The target is the Suppressor of fused-like domain-containing protein from Nocardia.

Target sequence: MKFYKIYPECPAGFEGVEWDESFDPPRQISAHLIFAAPVFAELITSYGGAFAVTEPLAEALAKSGLTGFQFGPLSGEISPDLSKDTPPFEIPALRGLVITGRALADDFGVKMLGLLILSERAVDFLTMRNESFGKYVYELS

Starting minibinder sequence: MTKEELIELLEEIGSDEFVKVAKKEFEKGATLEEILEAFKDAYIQAYGSFEEFKKAFNENPDDFGDKEAAKIFIKLEK

All structures and binding outcomes described here are computed, not measured.

Round 1 tests D66->N in the binder, which is predicted to be tolerated, with no real gain. D66 sits in a loop with no lasting target contact, and the variant cannot be placed reliably enough to show what the neutral amide does. The starting design remains the running best.

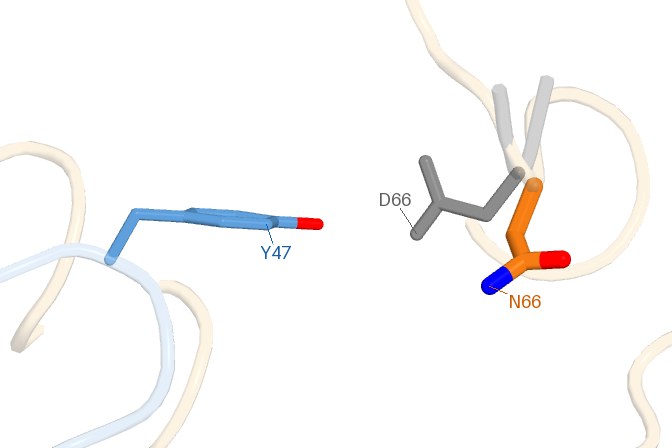
D66->N near target Y47, with the old side chain in gray, the new one in orange and the target in blue. Only one of the repeated predictions is pictured each time, with dashes for its possible hydrogen bonds; some don't hold up in repeat predictions, and the text doesn't count them.

Round 2 pairs E25->K with A46->V, and the predicted effect is negative. E25, on helix 2, lies against target M112 and near the like-charged target D24; A46, on helix 3, rests on target Y47. Lysine might be expected to relieve the charge repulsion, but the variant's binding geometry is uncertain and neither replacement can be judged alone. Both are dropped.

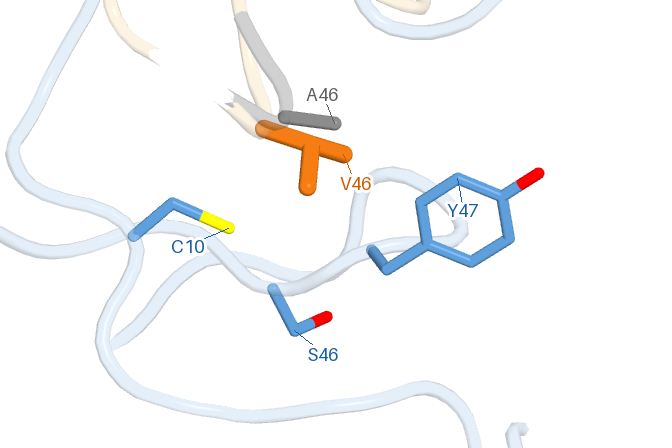
A46->V overlaid on the earlier pose, beside target C10, S46 and Y47.

In round 3, the combination of K24->Y, E25->A and E37->D scores below the running best. It removes the salt bridge from K24 to target D24, trims a side chain that covers target M112, and shortens the acid that pairs with target K5. Any of these could contribute, and no dependable model of the variant separates them.

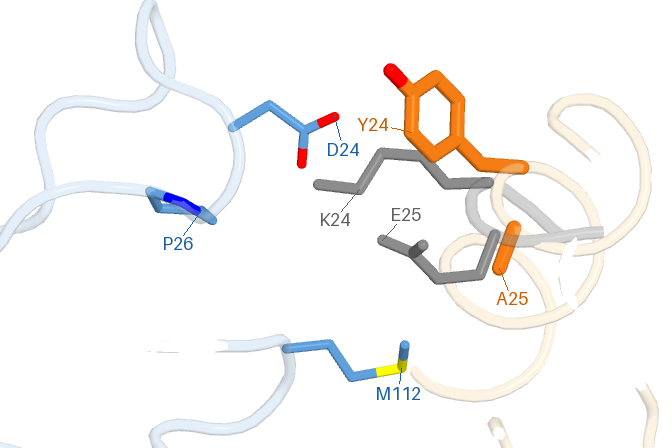
K24->Y and E25->A overlaid on the earlier pose, with target D24, P26 and M112.

Round 4 makes A38->G, which is predicted to improve binding. The alanine on helix 3 sits against target M112, whereas glycine only grazes target M112 and L113. The neighbouring binder residue F39 gains contact with M112, so removing the methyl group may let the aromatic ring settle onto this hydrophobic patch. The variant becomes the running best.

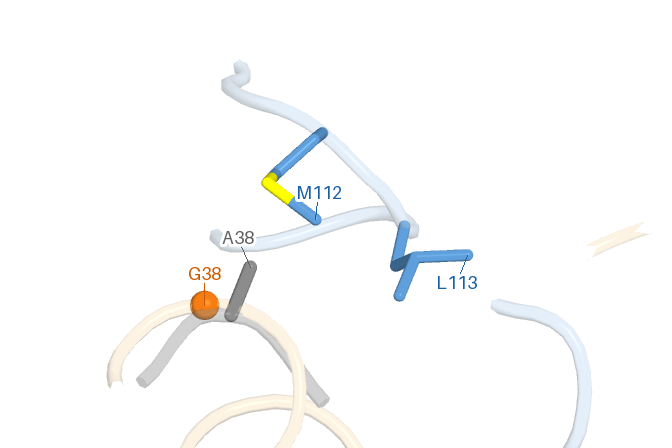
A38->G beside target M112 and L113.

V21->F, in round 5, is predicted to destabilize the complex severely. V21 on helix 2 nestles against target M112 and L113. Phenylalanine is also hydrophobic but much larger, so crowding is a plausible cause, although the variant has no reliable placement to confirm it. V21 stays.

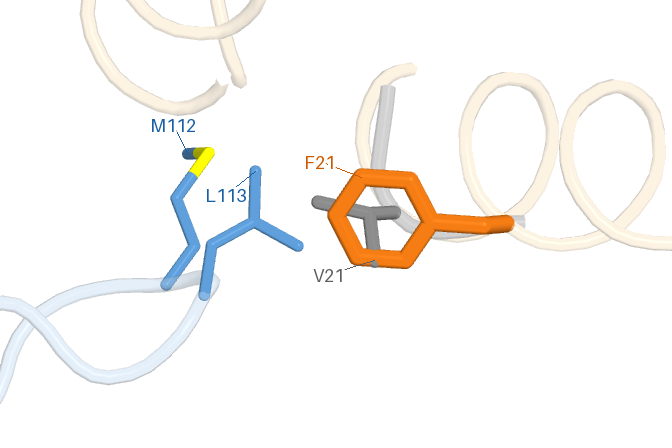
V21->F beside target M112 and L113.

Round 6 combines K28->A, G38->W and D41->I, and scores far below the running best. K28 can no longer form its salt bridge with target D24, and tryptophan adds bulk where trimming was favored. D41 pairs with target K5, hydrogen-bonds to target Y7 and lies against Y7 and L115 of the target; isoleucine can make neither polar link. The new geometry is unresolved, and the loss cannot be assigned to one replacement.

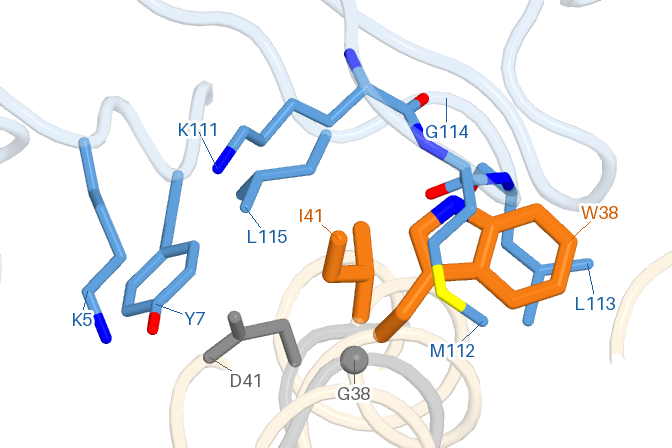
D41->I and G38->W overlaid on the earlier pose, with target K5, Y7, M112, L113 and L115.

Round 7 introduces A46->R, and the predicted effect is positive. Arginine keeps alanine's contact with target Y47 and adds hydrogen bonds to the backbone of target Y47 and L113. Nearby, binder Q45 gains contact with target Y7 while losing its hydrogen bond and packing with target T45. The gain probably comes from arginine's long reach and its hydrogen-bond donors, which link two target loops. R46 joins the running best.

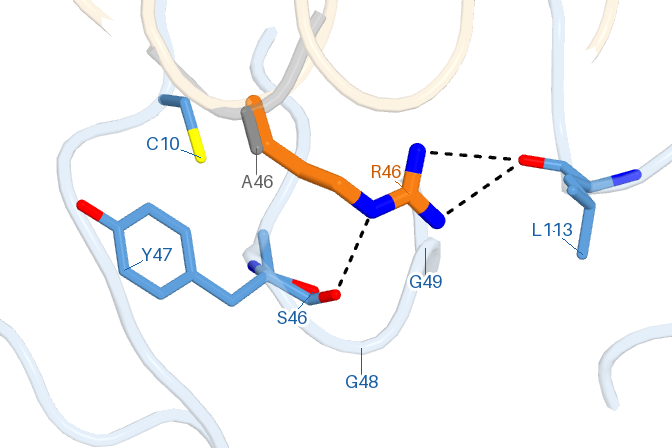
A46->R among target S46, Y47, G48 and L113.

In round 8, S15->D is predicted to impair binding. Neither residue at this loop position holds a contact with the target. Binder Q45 regains packing with target T45, while the binder's Y47 loses contact with the target's Y47, which suggests an indirect effect. Serine is retained.

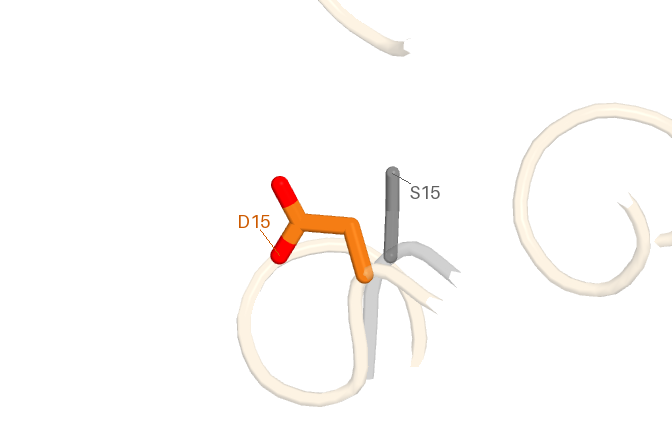
S15->D with the old binder overlaid on the new pose and no target residue close enough to draw.

Round 9 tries D41->M with Q45->M, a pair predicted to be highly damaging. Methionine cannot reproduce the polar links from D41 to target K5 and Y7. It is also a poor substitute for the Q45 amide, which hydrogen-bonds to the backbone of target G114 while the side chain lies along target Y7 and P8. Lost polar bonding is a likely explanation, but the variant's position is uncertain. Neither replacement is kept.

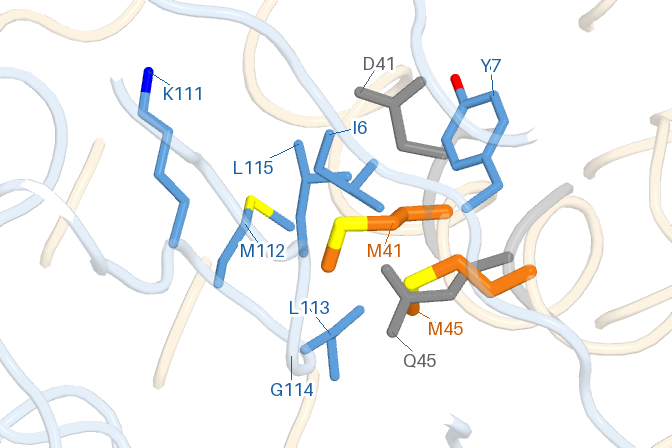
Q45->M and D41->M overlaid on the earlier pose, near target Y7, G114 and L115.

Round 10 brings Q45->T and I72->V, which together are predicted to stabilize the complex. Threonine gives up the hydrogen bond to target G114 and only brushes the surrounding target residues, including Y7, P8 and L115. Position 72, on helix 5, has no persistent target contact before or after. The contacts do not explain the gain, and both replacements pass into the running best.

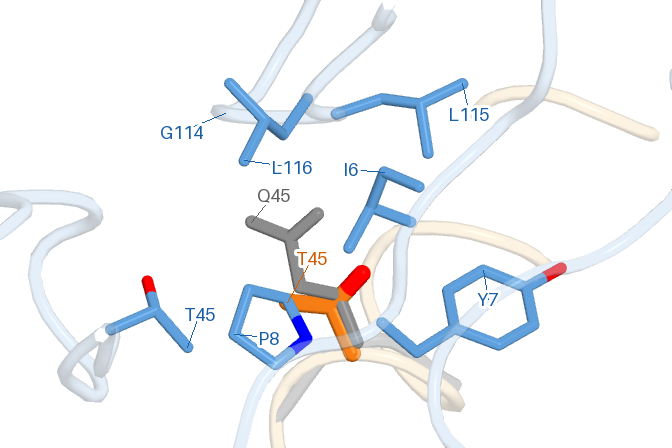
Binder Q45->T among target Y7, P8, T45, G114 and L115.

With E37->I, round 11 scores far below the running best. E37 on helix 3 forms a salt bridge with target K5, which isoleucine cannot do. No trustworthy structure emerges for the variant, but the result suggests that this charge pair matters. E37 stays.

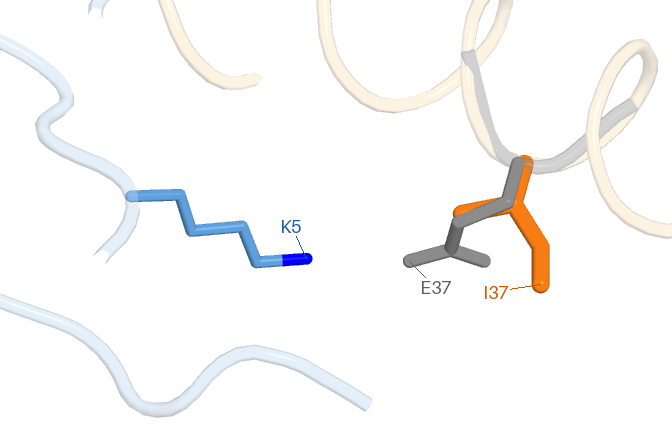
E37->I overlaid on the earlier pose, beside target K5.

Round 12 tests K20->Q, and the predicted effect is neutral. Glutamine loses the salt bridge to target E21, and binder K24 stops resting against target D24. These contacts appear dispensable here, but the running best keeps K20.

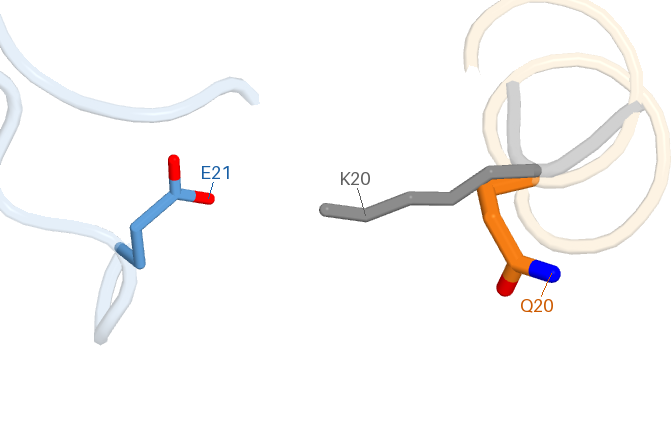
K20->Q near target E21.

In round 13, A42->R and I44->M are predicted to impair binding greatly. Position 42 still meets target L113, and position 44 still meets target Y7. Binder E17 and F18 gain contact with L113, but R46 loses its hydrogen bond to that residue's backbone. A bulky arginine at 42 may disturb the fit, though its effect cannot be separated from the methionine's. Both are discarded.

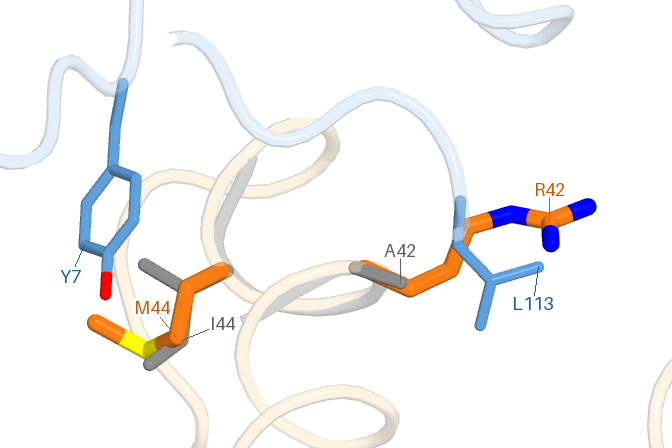
A42->R and I44->M with target Y7 and L113.

Round 14 combines V21->I with R46->A, and the predicted effect is strongly negative. Isoleucine keeps valine's contacts with target M112 and L113, while binder K24 loses its packing against target D24. Alanine still touches target Y47 but cannot make arginine's backbone hydrogen bonds. Round 7 points to that loss as a contributor, although the extra bulk at 21 may also count. V21 and R46 remain.

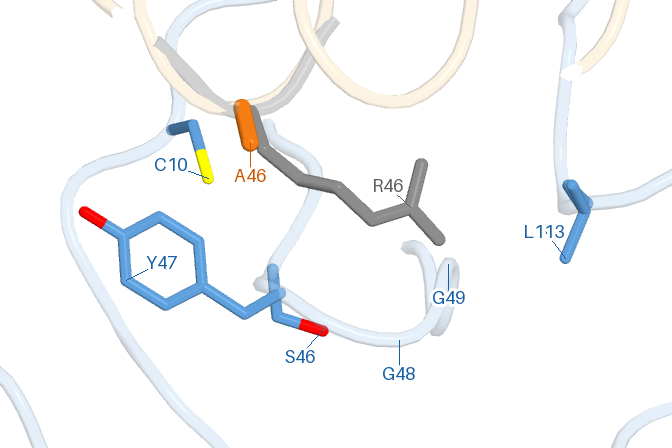
R46->A among target S46, Y47, G48 and L113.

D41->E, the replacement in round 15, is predicted to destabilize the complex markedly. Glutamate still pairs with target K5, hydrogen-bonds to target Y7 and touches target L115, and binder E17 and F18 gain contact with target L113. However, it now packs against K5 instead of Y7, and binder E37 loses its own salt bridge to K5. The longer side chain seems to keep the acids from sharing that lysine, so conserving the charge is not enough. D41 is retained.

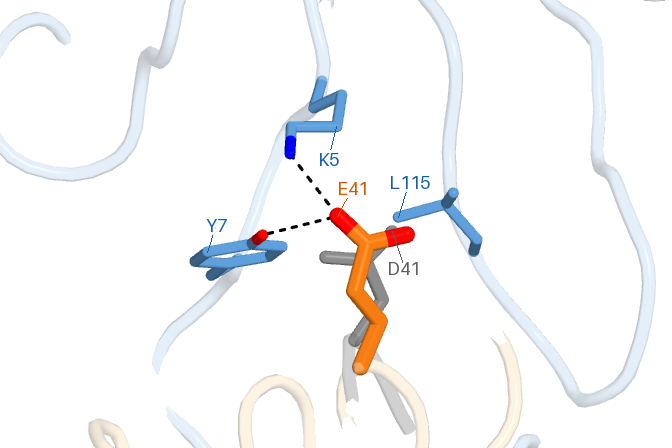
D41->E with target K5, Y7 and L115.

Round 16 makes R46->Y, which scores far below the running best. Tyrosine lies against target S46 and Y47 and hydrogen-bonds to the backbone of target G48, but the bonds to the backbone of target Y47 and L113 are gone. Engaging one loop apparently does not make up for arginine's bridge between two, and R46 stays.

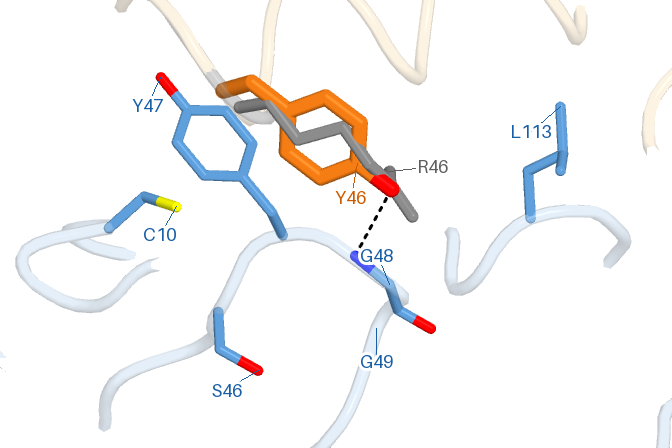
R46->Y among target S46, Y47, G48 and L113.

Round 17 groups I35->V, E59->K and D66->G, and the set is predicted to be advantageous. Position 35 on helix 3 only skims target M112 with either side chain. Position 59 on helix 4 and loop position 66 have no sustained target contact before or after. Binder F18 gains contact with target L113, perhaps through a small adjustment of the fold, but no single replacement can be credited. All three enter the running best.

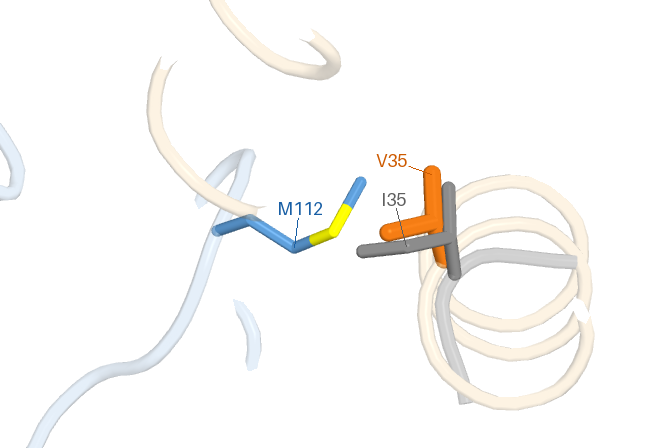
I35->V beside target M112.

In round 18, K78->E scores about level with the running best. Neither side chain engages the target from the binder's C-terminus, which is consistent with the charge reversal mattering little. K78 is kept.

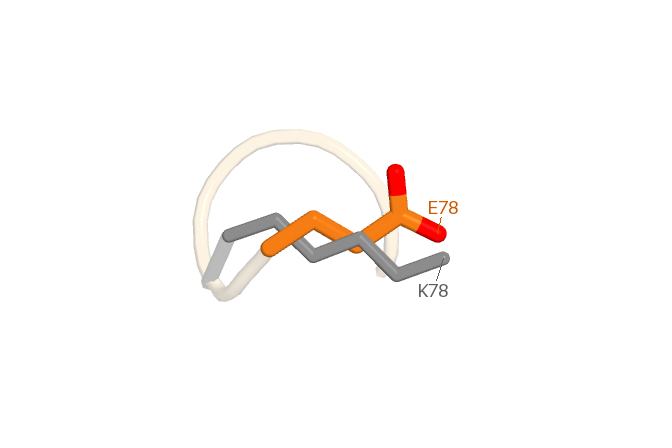
K78->E, with no target residue close enough to draw.

Round 19 applies F18->M, F39->Y and D41->A, which are predicted to be very damaging together. F18 contacts target L113, and F39 covers target M112 and L113, so the set removes one ring from this hydrophobic patch and adds a polar hydroxyl to the other. Alanine also cannot make D41's links to target K5 and Y7. The variant cannot be positioned with confidence, the individual effects are unknown, and none of the replacements is kept.

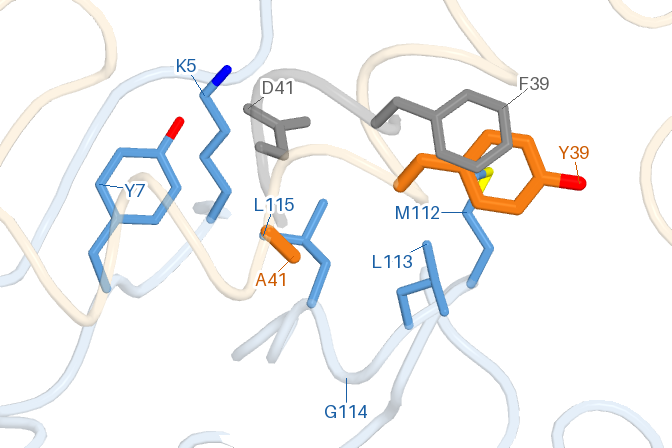
D41->A and F39->Y overlaid on the earlier pose, with target K5, Y7, M112 and L113.

The overall best is the design from round 17, carrying I35->V, A38->G, Q45->T, A46->R, E59->K, D66->G and I72->V. It scores far above the starting design in predicted binding, and its interface is modelled with confidence.

Final sequence: MTKEELIELLEEIGSDEFVKVAKKEFEKGATLEEVLEGFKDAYITRYGSFEEFKKAFNKNPDDFGGKEAAKVFIKLEK

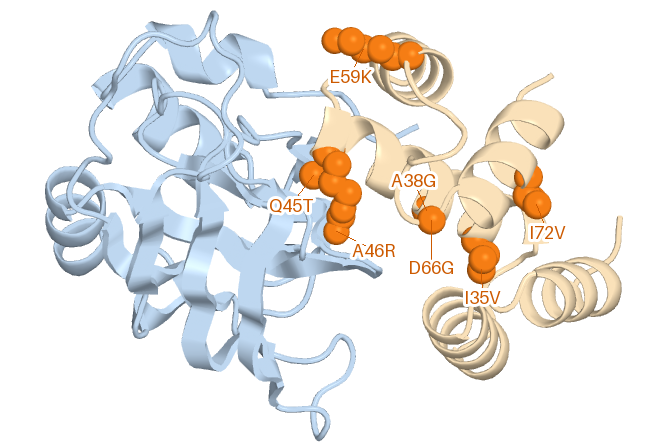
The whole final complex, with the target in pale blue, the binder in pale orange and side chains that differ from the start as orange spheres.

The predictions favor a binder whose helices 2 and 3 fit closely around target M112 and L113, using hydrophobic F18, V21 and F39 alongside small G38 and A42. They favor glutamate at binder position 37 and aspartate at 41 sharing target K5, with D41 and I44 also engaging target Y7. At 46, arginine is preferred, probably because it reaches the backbone of both target Y47 and L113. Threonine at 45 is favored only as part of a pair with V72. Binder K24 and K28 meet target D24 but are never tested alone, while the salt bridge from K20 to target E21 appears optional.

The clearest things to avoid in the binder, by these predictions, are phenylalanine at 21, isoleucine in place of the acid at 37, a longer acid at 41 and tyrosine at 46, with a lesser penalty for aspartate at 15. Bulky residues at 38 or 42 and nonpolar residues at 41 also look unfavorable, though that evidence comes only from combined replacements.